The surface covered by the binder, on a glyoxalase from Polaribacter (possibly a single domain of it), was a patch of helices and loops mixing charged, aromatic and aliphatic side chains. The binder was a nanobody. No affinity was measured: all structures and outcomes here are predictions.

Target sequence: MNKKERPVIQSIVNKSTTVTEKFQNEVIRPVIKMQHKLLIVLFEDYLFEKKIEFALVSKDKKSQKIQSILKTDLKFRTLILGCIVGCFSVEELKIYNANRSEFSKRINQIIIQRLQDTYSIN

Starting nanobody, the initial parent sequence: DVQLVESGGGLVQPGGSLRLSCAASESMEGFVHMAWYRQGPGEQRELVAVIIYSDKPSYADSVKGRFTISRDNAKNMVYLLMSNLRPEDTAVYYCNRHFLRPWGQGTQVTVSS

Folding the sequences together gives this model.
Amino acid sequence: MNKKERPVIQSIVNKSTTVTEKFQNEVIRPVIKMQHKLLIVLFEDYLFEKKIEFALVSKDKKSQKIQSILKTDLKFRTLILGCIVGCFSVEELKIYNANRSEFSKRINQIIIQRLQDTYSIN
Amino acid sequence: DVQLVESGGGLVQPGGSLRLSCAASESMEGFVHMAWYRQGPGEQRELVAVIIYSDKPSYADSVKGRFTISRDNAKNMVYLLMSNLRPEDTAVYYCNRHFLRPWGQGTQVTVSS
């Protein structure tokens, strides 16, 4: 059992208008936020194992590299996806599976943006 | 933001030793990778050593066997013990979280007769 509690991002919950947007805003985004520190550790371990010296890469190139990794390295993408989906209840997993391709794409894009926000500021 | 301050540099003879220190402004227990980098005159910054988790080190080939990285989480310190120094080790040395954070001022190491 994770010792983490899932946050509620109230400002975006109140603005959800579709079932897909509701699931994204009430489940996906809070889970990704809850998993933020884990995602950072996993990403930094990935960079180390691949010998990618991110601290020496320019701001623009960092952003491009993050996107490239999460769009093309299927093993890493699957690991990351599992860390998010693994936080779902059975009921949430049923909703996820009913639109799996779309939700997995949204998870990946939100994580890409979150990593870019973390690493491309400098 | 966590601040990292490097110290312990100086002028040393070839074959000499120095110990660099990196002080963090808050707890490092959440920092899985801590690293030392260096930048020589007219050169690009390069990775020197990484300490992974609490005590798993990795080194650039040019410093293996001569440099030792360590960390003390209780004191929020990372160290680089440099032995058998060579003129080629002359550089500004920087401590950083591996992959992150603006660079600090660094600490100058000069190896010269």
């Amino acid at each position: 059992m994770n010792k983490k509690e899932r946050p509620v991002i109230q400002s975006i919950v109140n603005k959800s208008t579709t079932v897909t947007e509701k699931f994204q805003n009430e489940v996906i985004r809070p889970v990704i936020k809850m998993q933020h520190k884990l995602l950072i550790v996993l990403f930094e371990d990935y960079l180390f194992e691949k010998k990618i010296e991110f601290a020496l890469v320019s701001k623009d190139k960092k952003s491009q590299k993050i996107q490239s990794i999460l769009k093309t390295d299927l093993k890493f993408r699957t690991l990351i996806l599992g860390c998010i989906v693994g936080c779902f209840s059975v009921e949430e997993l049923k909703i996820y599976n009913a639109n799996r391709s779309e939700f997995s794409k949204r998870i990946n894009q939100i994580i890409i943006q979150r990593l870019q926000d973390t690493y491309s500021i400098n | 933001d966590v601040q990292l301050v490097e110290s312990g540099g100086g002028l040393v003879q070839p074959g000499g030793s120095l110990r660099l220190s990196c002080a963090a402004s808050e707890s490092m227990e959440g920092f899985v990778h801590m690293a030392w980098y260096r930048q020589g005159p007219g050169e690009q910054r390069e990775l020197v050593a990484v300490i992974i988790y609490s005590d798993k080190p990795s080194y650039a080939d040019s410093v293996k066997g001569r440099f030792t990285i360590s960390r003390d989480n209780a004191k929020n310190m990372v160290y680089l013990l440099m032995s058998n120094l060579r003129p080629e080790d002359t550089a500004v040395y920087y401590c950083n979280r591996h992959f992150l954070r603006p660079w600090g001022q660094g600490t100058q190491v000069t190896v010269s007769s």

Residues were numbered sequentially along each chain, not by an antibody scheme.

Under V32H/K56R/L100F, predicted affinity moved upward. The starting nanobody had no reliable placement on the target, whereas this design set H32 (CDR1) against target V41 and R56 (CDR2) in a salt bridge with target E49, while F100 (CDR3) grazed target A55 and T118. No single replacement could be credited, and all three entered the parent sequence.

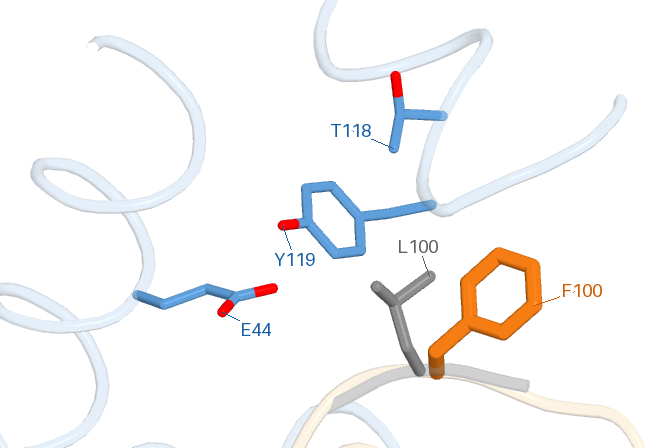
L100F near target E44, T118 and Y119, with the old side chain gray, the new one orange and target residues blue. Here and below, any dashes link polar atoms that lie close in one sampled model; the description keeps to bonds found in a majority of the models.

H33N/R56L/F99W left the modelled hold on the target looser than the parent's, with no dependable binding geometry. Parent H33 had hydrogen-bonded to target D45, and F99 had nestled among target E44, L47, F48, F54 and Y119. Tryptophan may have been too bulky there, and leucine could not reproduce the R56 salt bridge.

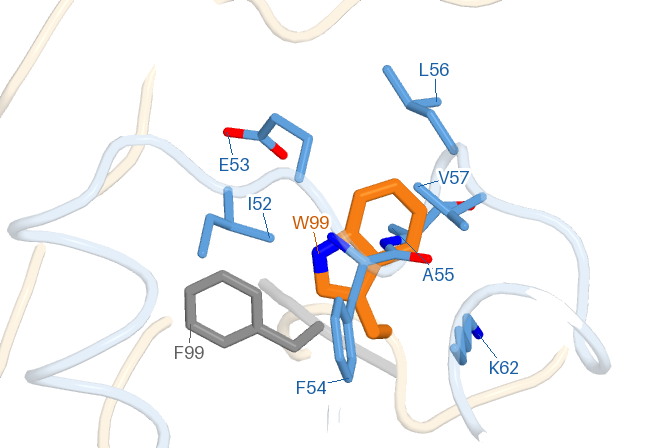
F99W laid onto the parent's pose, beside target F54, A55 and K62.

For the R56E/S58E/R97Y variant, the interface was predicted to bind worse, and its geometry became uncertain. Binder R56 and R97 had paired with target E49 and E44, while S58 lay against target F48. Removing two positive charges and adding two negative ones probably suited this acidic helix poorly.

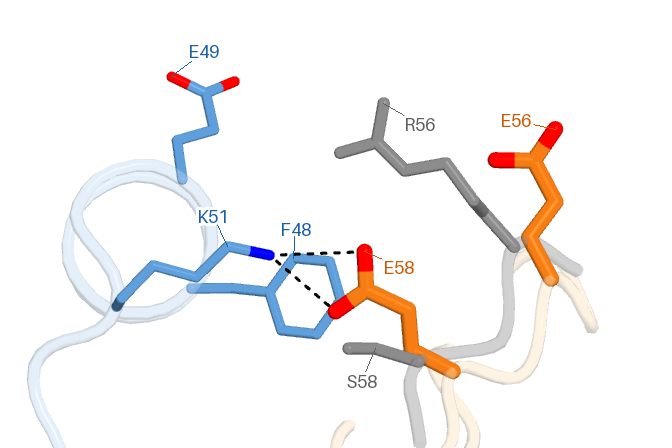
S58E and R56E near target F48, E49 and K51.

H33F/Y53T/H98Q seemed to diminish predicted affinity, and the nanobody could not be placed reliably. Each replaced residue had made a hydrogen bond: H33 and Y53 to target D45, and H98 to target E53. Disturbing them together may have cost too much polar anchoring.

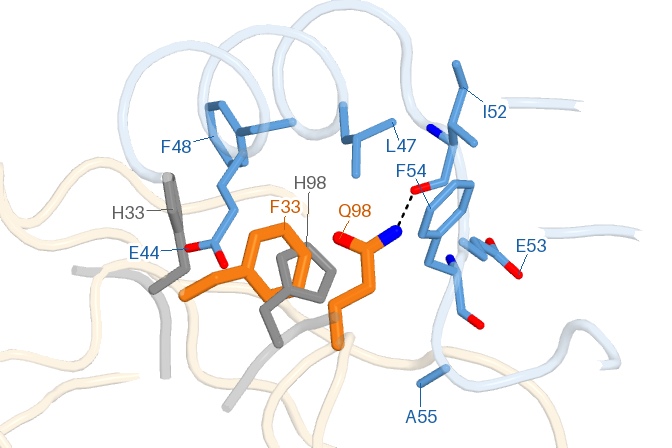
H98Q and H33F near target E44, F48 and E53.

The complex bearing H33F/R101S was predicted to be tighter than the parent's. F33 kept the histidine's packing against target E44 and F48, without its hydrogen bond. Binder R101 had bonded to the backbone of target A55 but lay near the like-charged target K62; S101 hydrogen-bonded to that lysine, plausibly relieving repulsion. Binder W103 reached target L56, while R97 lost its salt bridge. Both replacements were kept.

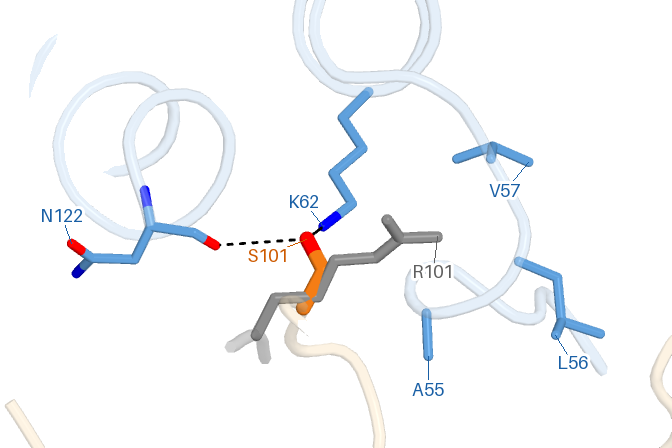
R101S near target A55, K62 and N122.

Under H32K/F33I/F99A, computed affinity moved sharply downward, and no trustworthy pose remained. H32 had rested on target V41, and both phenylalanines had met target E44 and F48, with F99 also reaching target L47 and F54. Removing these rings probably hollowed out the interface.

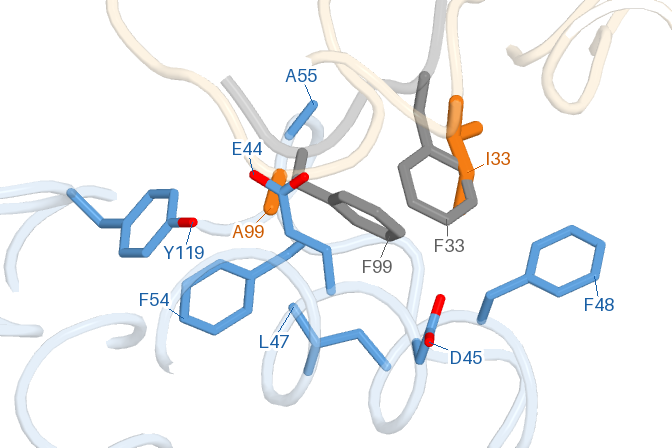
F99A and F33I near target E44, L47, F48 and F54.

F99L/F100L/S101K left the predicted hold far looser, with no settled orientation. The leucines offered less surface than F99 and F100, the latter of which had lain against target T118 and Y119. Lysine replaced the serine bonded to target K62 and may have restored the repulsion there.

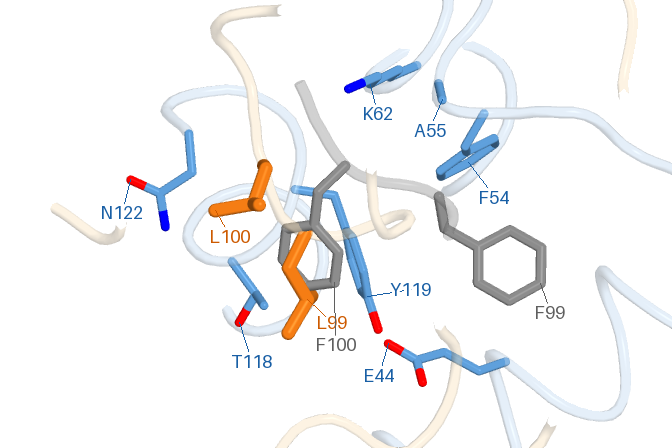
F99L and F100L laid onto the parent's pose, near target F54, T118 and Y119.

For the H32L/H98Y variant, modelled binding was worse and the placement unreliable. Parent H32 had contacted target V41, while H98 only brushed target F48 and E53. These modest contacts did not clearly explain the loss.

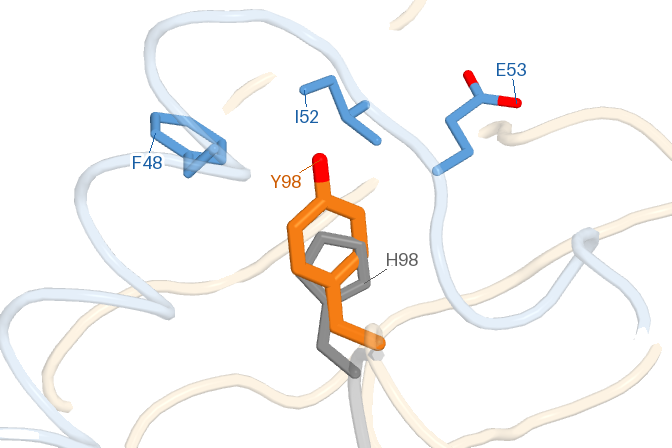
H98Y near target F48, I52 and E53.

S58D seemed to leave predicted affinity about intact. Aspartate lay against target F48 as serine had, with no new partner for its charge. The parent sequence stayed unchanged.

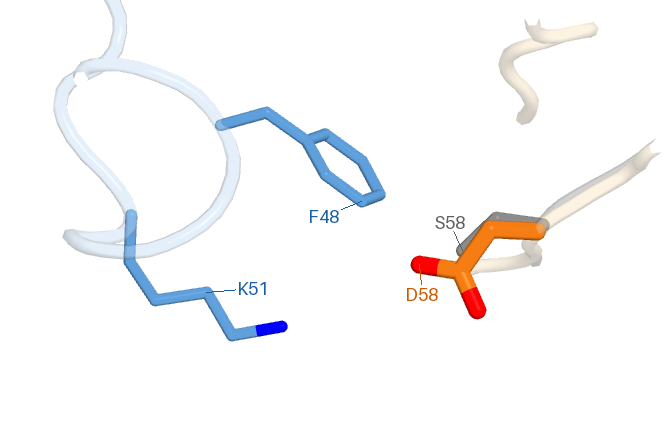
S58D near target F48 and K51.

With G30N/S58D/H98K, the modelled complex was likely tighter than the parent's. Where H98 had made only glancing contact, K98 lay along target F48 and formed a salt bridge with target E53, suiting lysine's hydrocarbon stem and charged tip. N30 skimmed target K37, where glycine had no steady contact, and D58 stayed on target F48. Binder H32 gained a hydrogen bond to target D45 and F99 added contacts with target K62 and Y119, though some framework packing was lost. With S58D neutral alone, K98 was a plausible but unisolated contributor. All three were carried forward.

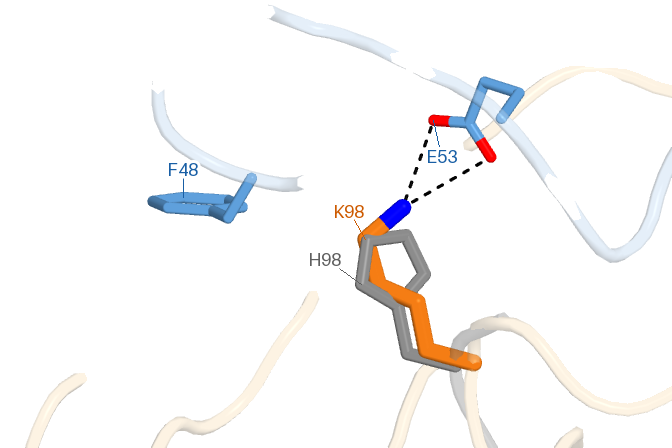
H98K near target F48 and E53.

Under P102R, computed affinity rose. Proline had touched target N122, whereas arginine found no lasting partner. Binder Y37 gained packing against target E53 and A55, while H32, F99 and S101 each lost a hydrogen bond. The contacts gave no clear explanation, although removing proline may have let CDR3 settle differently. R102 joined the parent sequence.

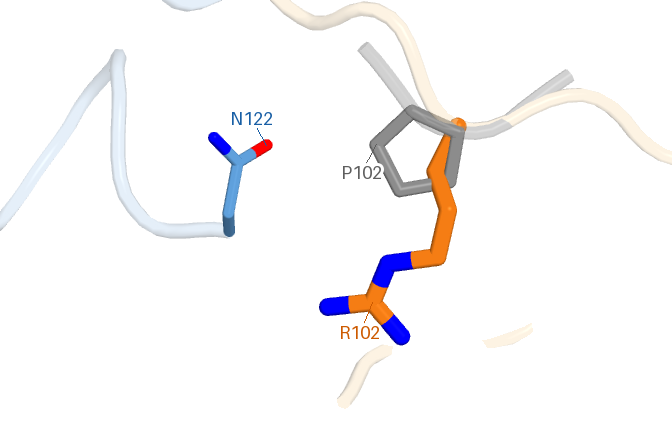
P102R near target N122.

F31I/I52S/P57I left the predicted hold tighter. Binder position 31 made no steady contact before or after, S52 gave up the isoleucine's contact with target F48, and I57 newly grazed that ring. Any benefit was probably indirect: target D45 gained a salt bridge from R56 and a hydrogen bond from H32, while losing its bond to binder Y53. All three replacements were retained.

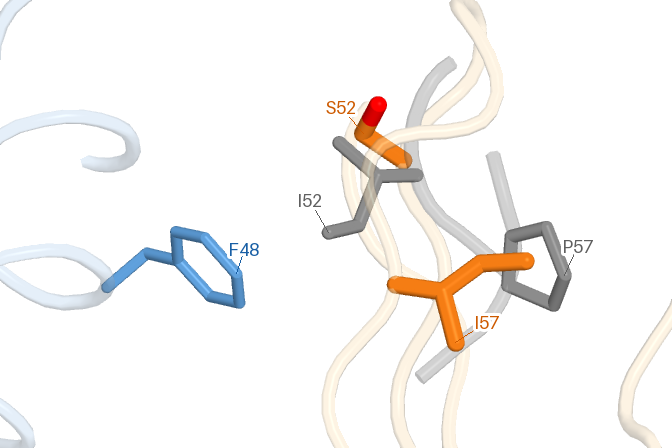
I52S and P57I near target F48.

For the F33L/R56Y/F100M variant, the interface was predicted to bind far worse. Y56 still met target F48 but lacked the arginine's salt bridges to target D45 and E49, a likely cost. L33 kept the same partners with a smaller side chain, and M100 touched target Y119 and N122 instead of T118 and Y119. Binder Y37 and D58 also lost packing.

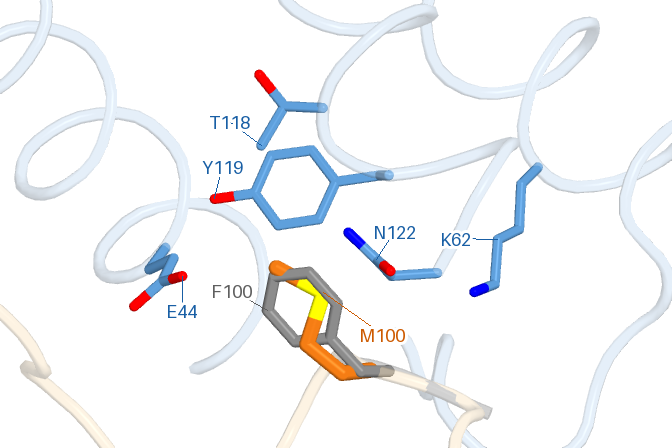
F100M near target T118, Y119 and N122.

F33L/F99L/S101T seemed to diminish computed affinity greatly. L33 retained its neighbours, while L99 lost target F48 and gained target F43. T101 bonded to target N122 through its backbone but lacked the serine's hydrogen bonds to target A55 and K62. Much contact survived, suggesting that ring shape, the serine's bonds, or both mattered more than proximity alone.

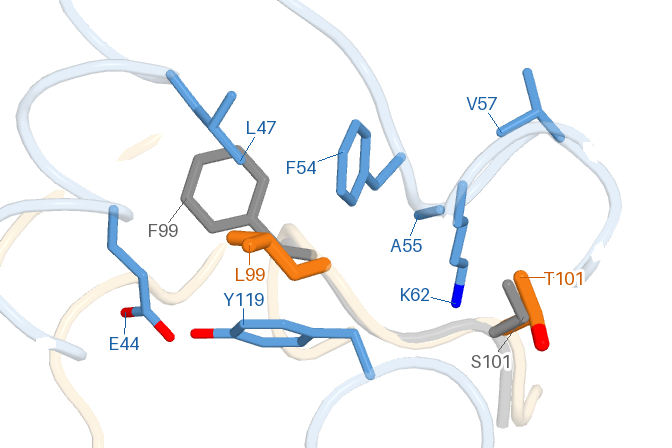
F99L and S101T near target L47, F54, A55 and K62.

The complex bearing F33P/D58E/S101L was expected to be far looser than the parent's. P33 lost target F48, and L101 touched target A55 without the serine's hydrogen bonds. Binder H32 also lost its former interactions as CDR1 contacts rearranged. E58 preserved the aspartate's packing and its salt bridge to target K51, making it the less likely cause.

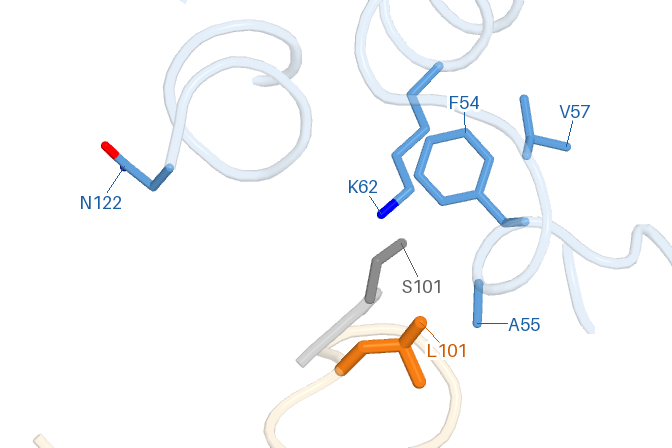
S101L near target A55, V57 and K62.

Under I57M, predicted affinity hardly moved. Both side chains only brushed target F48, consistent with a peripheral position, and added packing of binder H32 against target D45 brought no evident benefit. The parent kept I57.

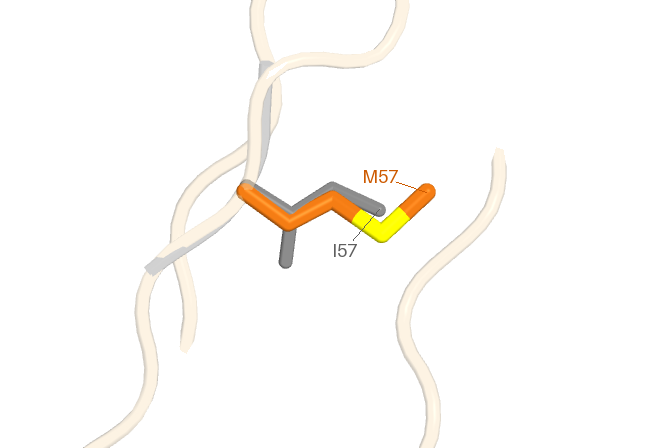
I57M, with no target residue close enough to be drawn.

The best design overall was the parent established by F31I/I52S/P57I. It carried G30N/F31I/V32H/H33F/I52S/K56R/P57I/S58D/H98K/L100F/R101S/P102R, had a confidently modelled interface, and was predicted to bind far better than the start.

Final sequence: DVQLVESGGGLVQPGGSLRLSCAASESMENIHFMAWYRQGPGEQRELVAVISYSDRIDYADSVKGRFTISRDNAKNMVYLLMSNLRPEDTAVYYCNRKFFSRWGQGTQVTVSS

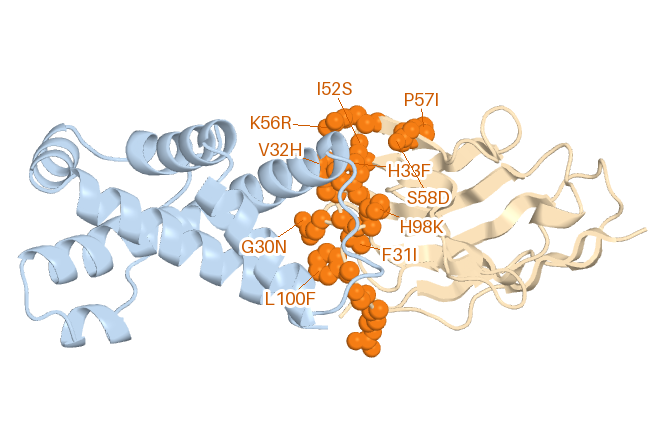
The whole final complex, with the target pale blue, the binder pale orange and side chains that differ from the start as orange spheres.

The predictions favored an aromatic centre on the binder: F33 against target E44 and F48, F99 among target L47, F48, F54 and Y119, and F100 against target T118 and Y119. Framework Y37 and W103 extended the packing over target A55 and L56. Around this centre they favored matched polar groups: positive R56 for target D45 and E49, positive K98 for target E53, H32 bonding to target D45, and a small, neutral S101 bonding to target K62 and the A55 backbone. Binder positions 57 and 58 tolerated the single replacements tried.

The predictions disfavored designs that swapped the central phenylalanines for aliphatic residues, removed the positive charge at binder position 56, or put a larger or positive side chain at binder position 101. Those changes always came with others, so each preference remained an inference from combined replacements.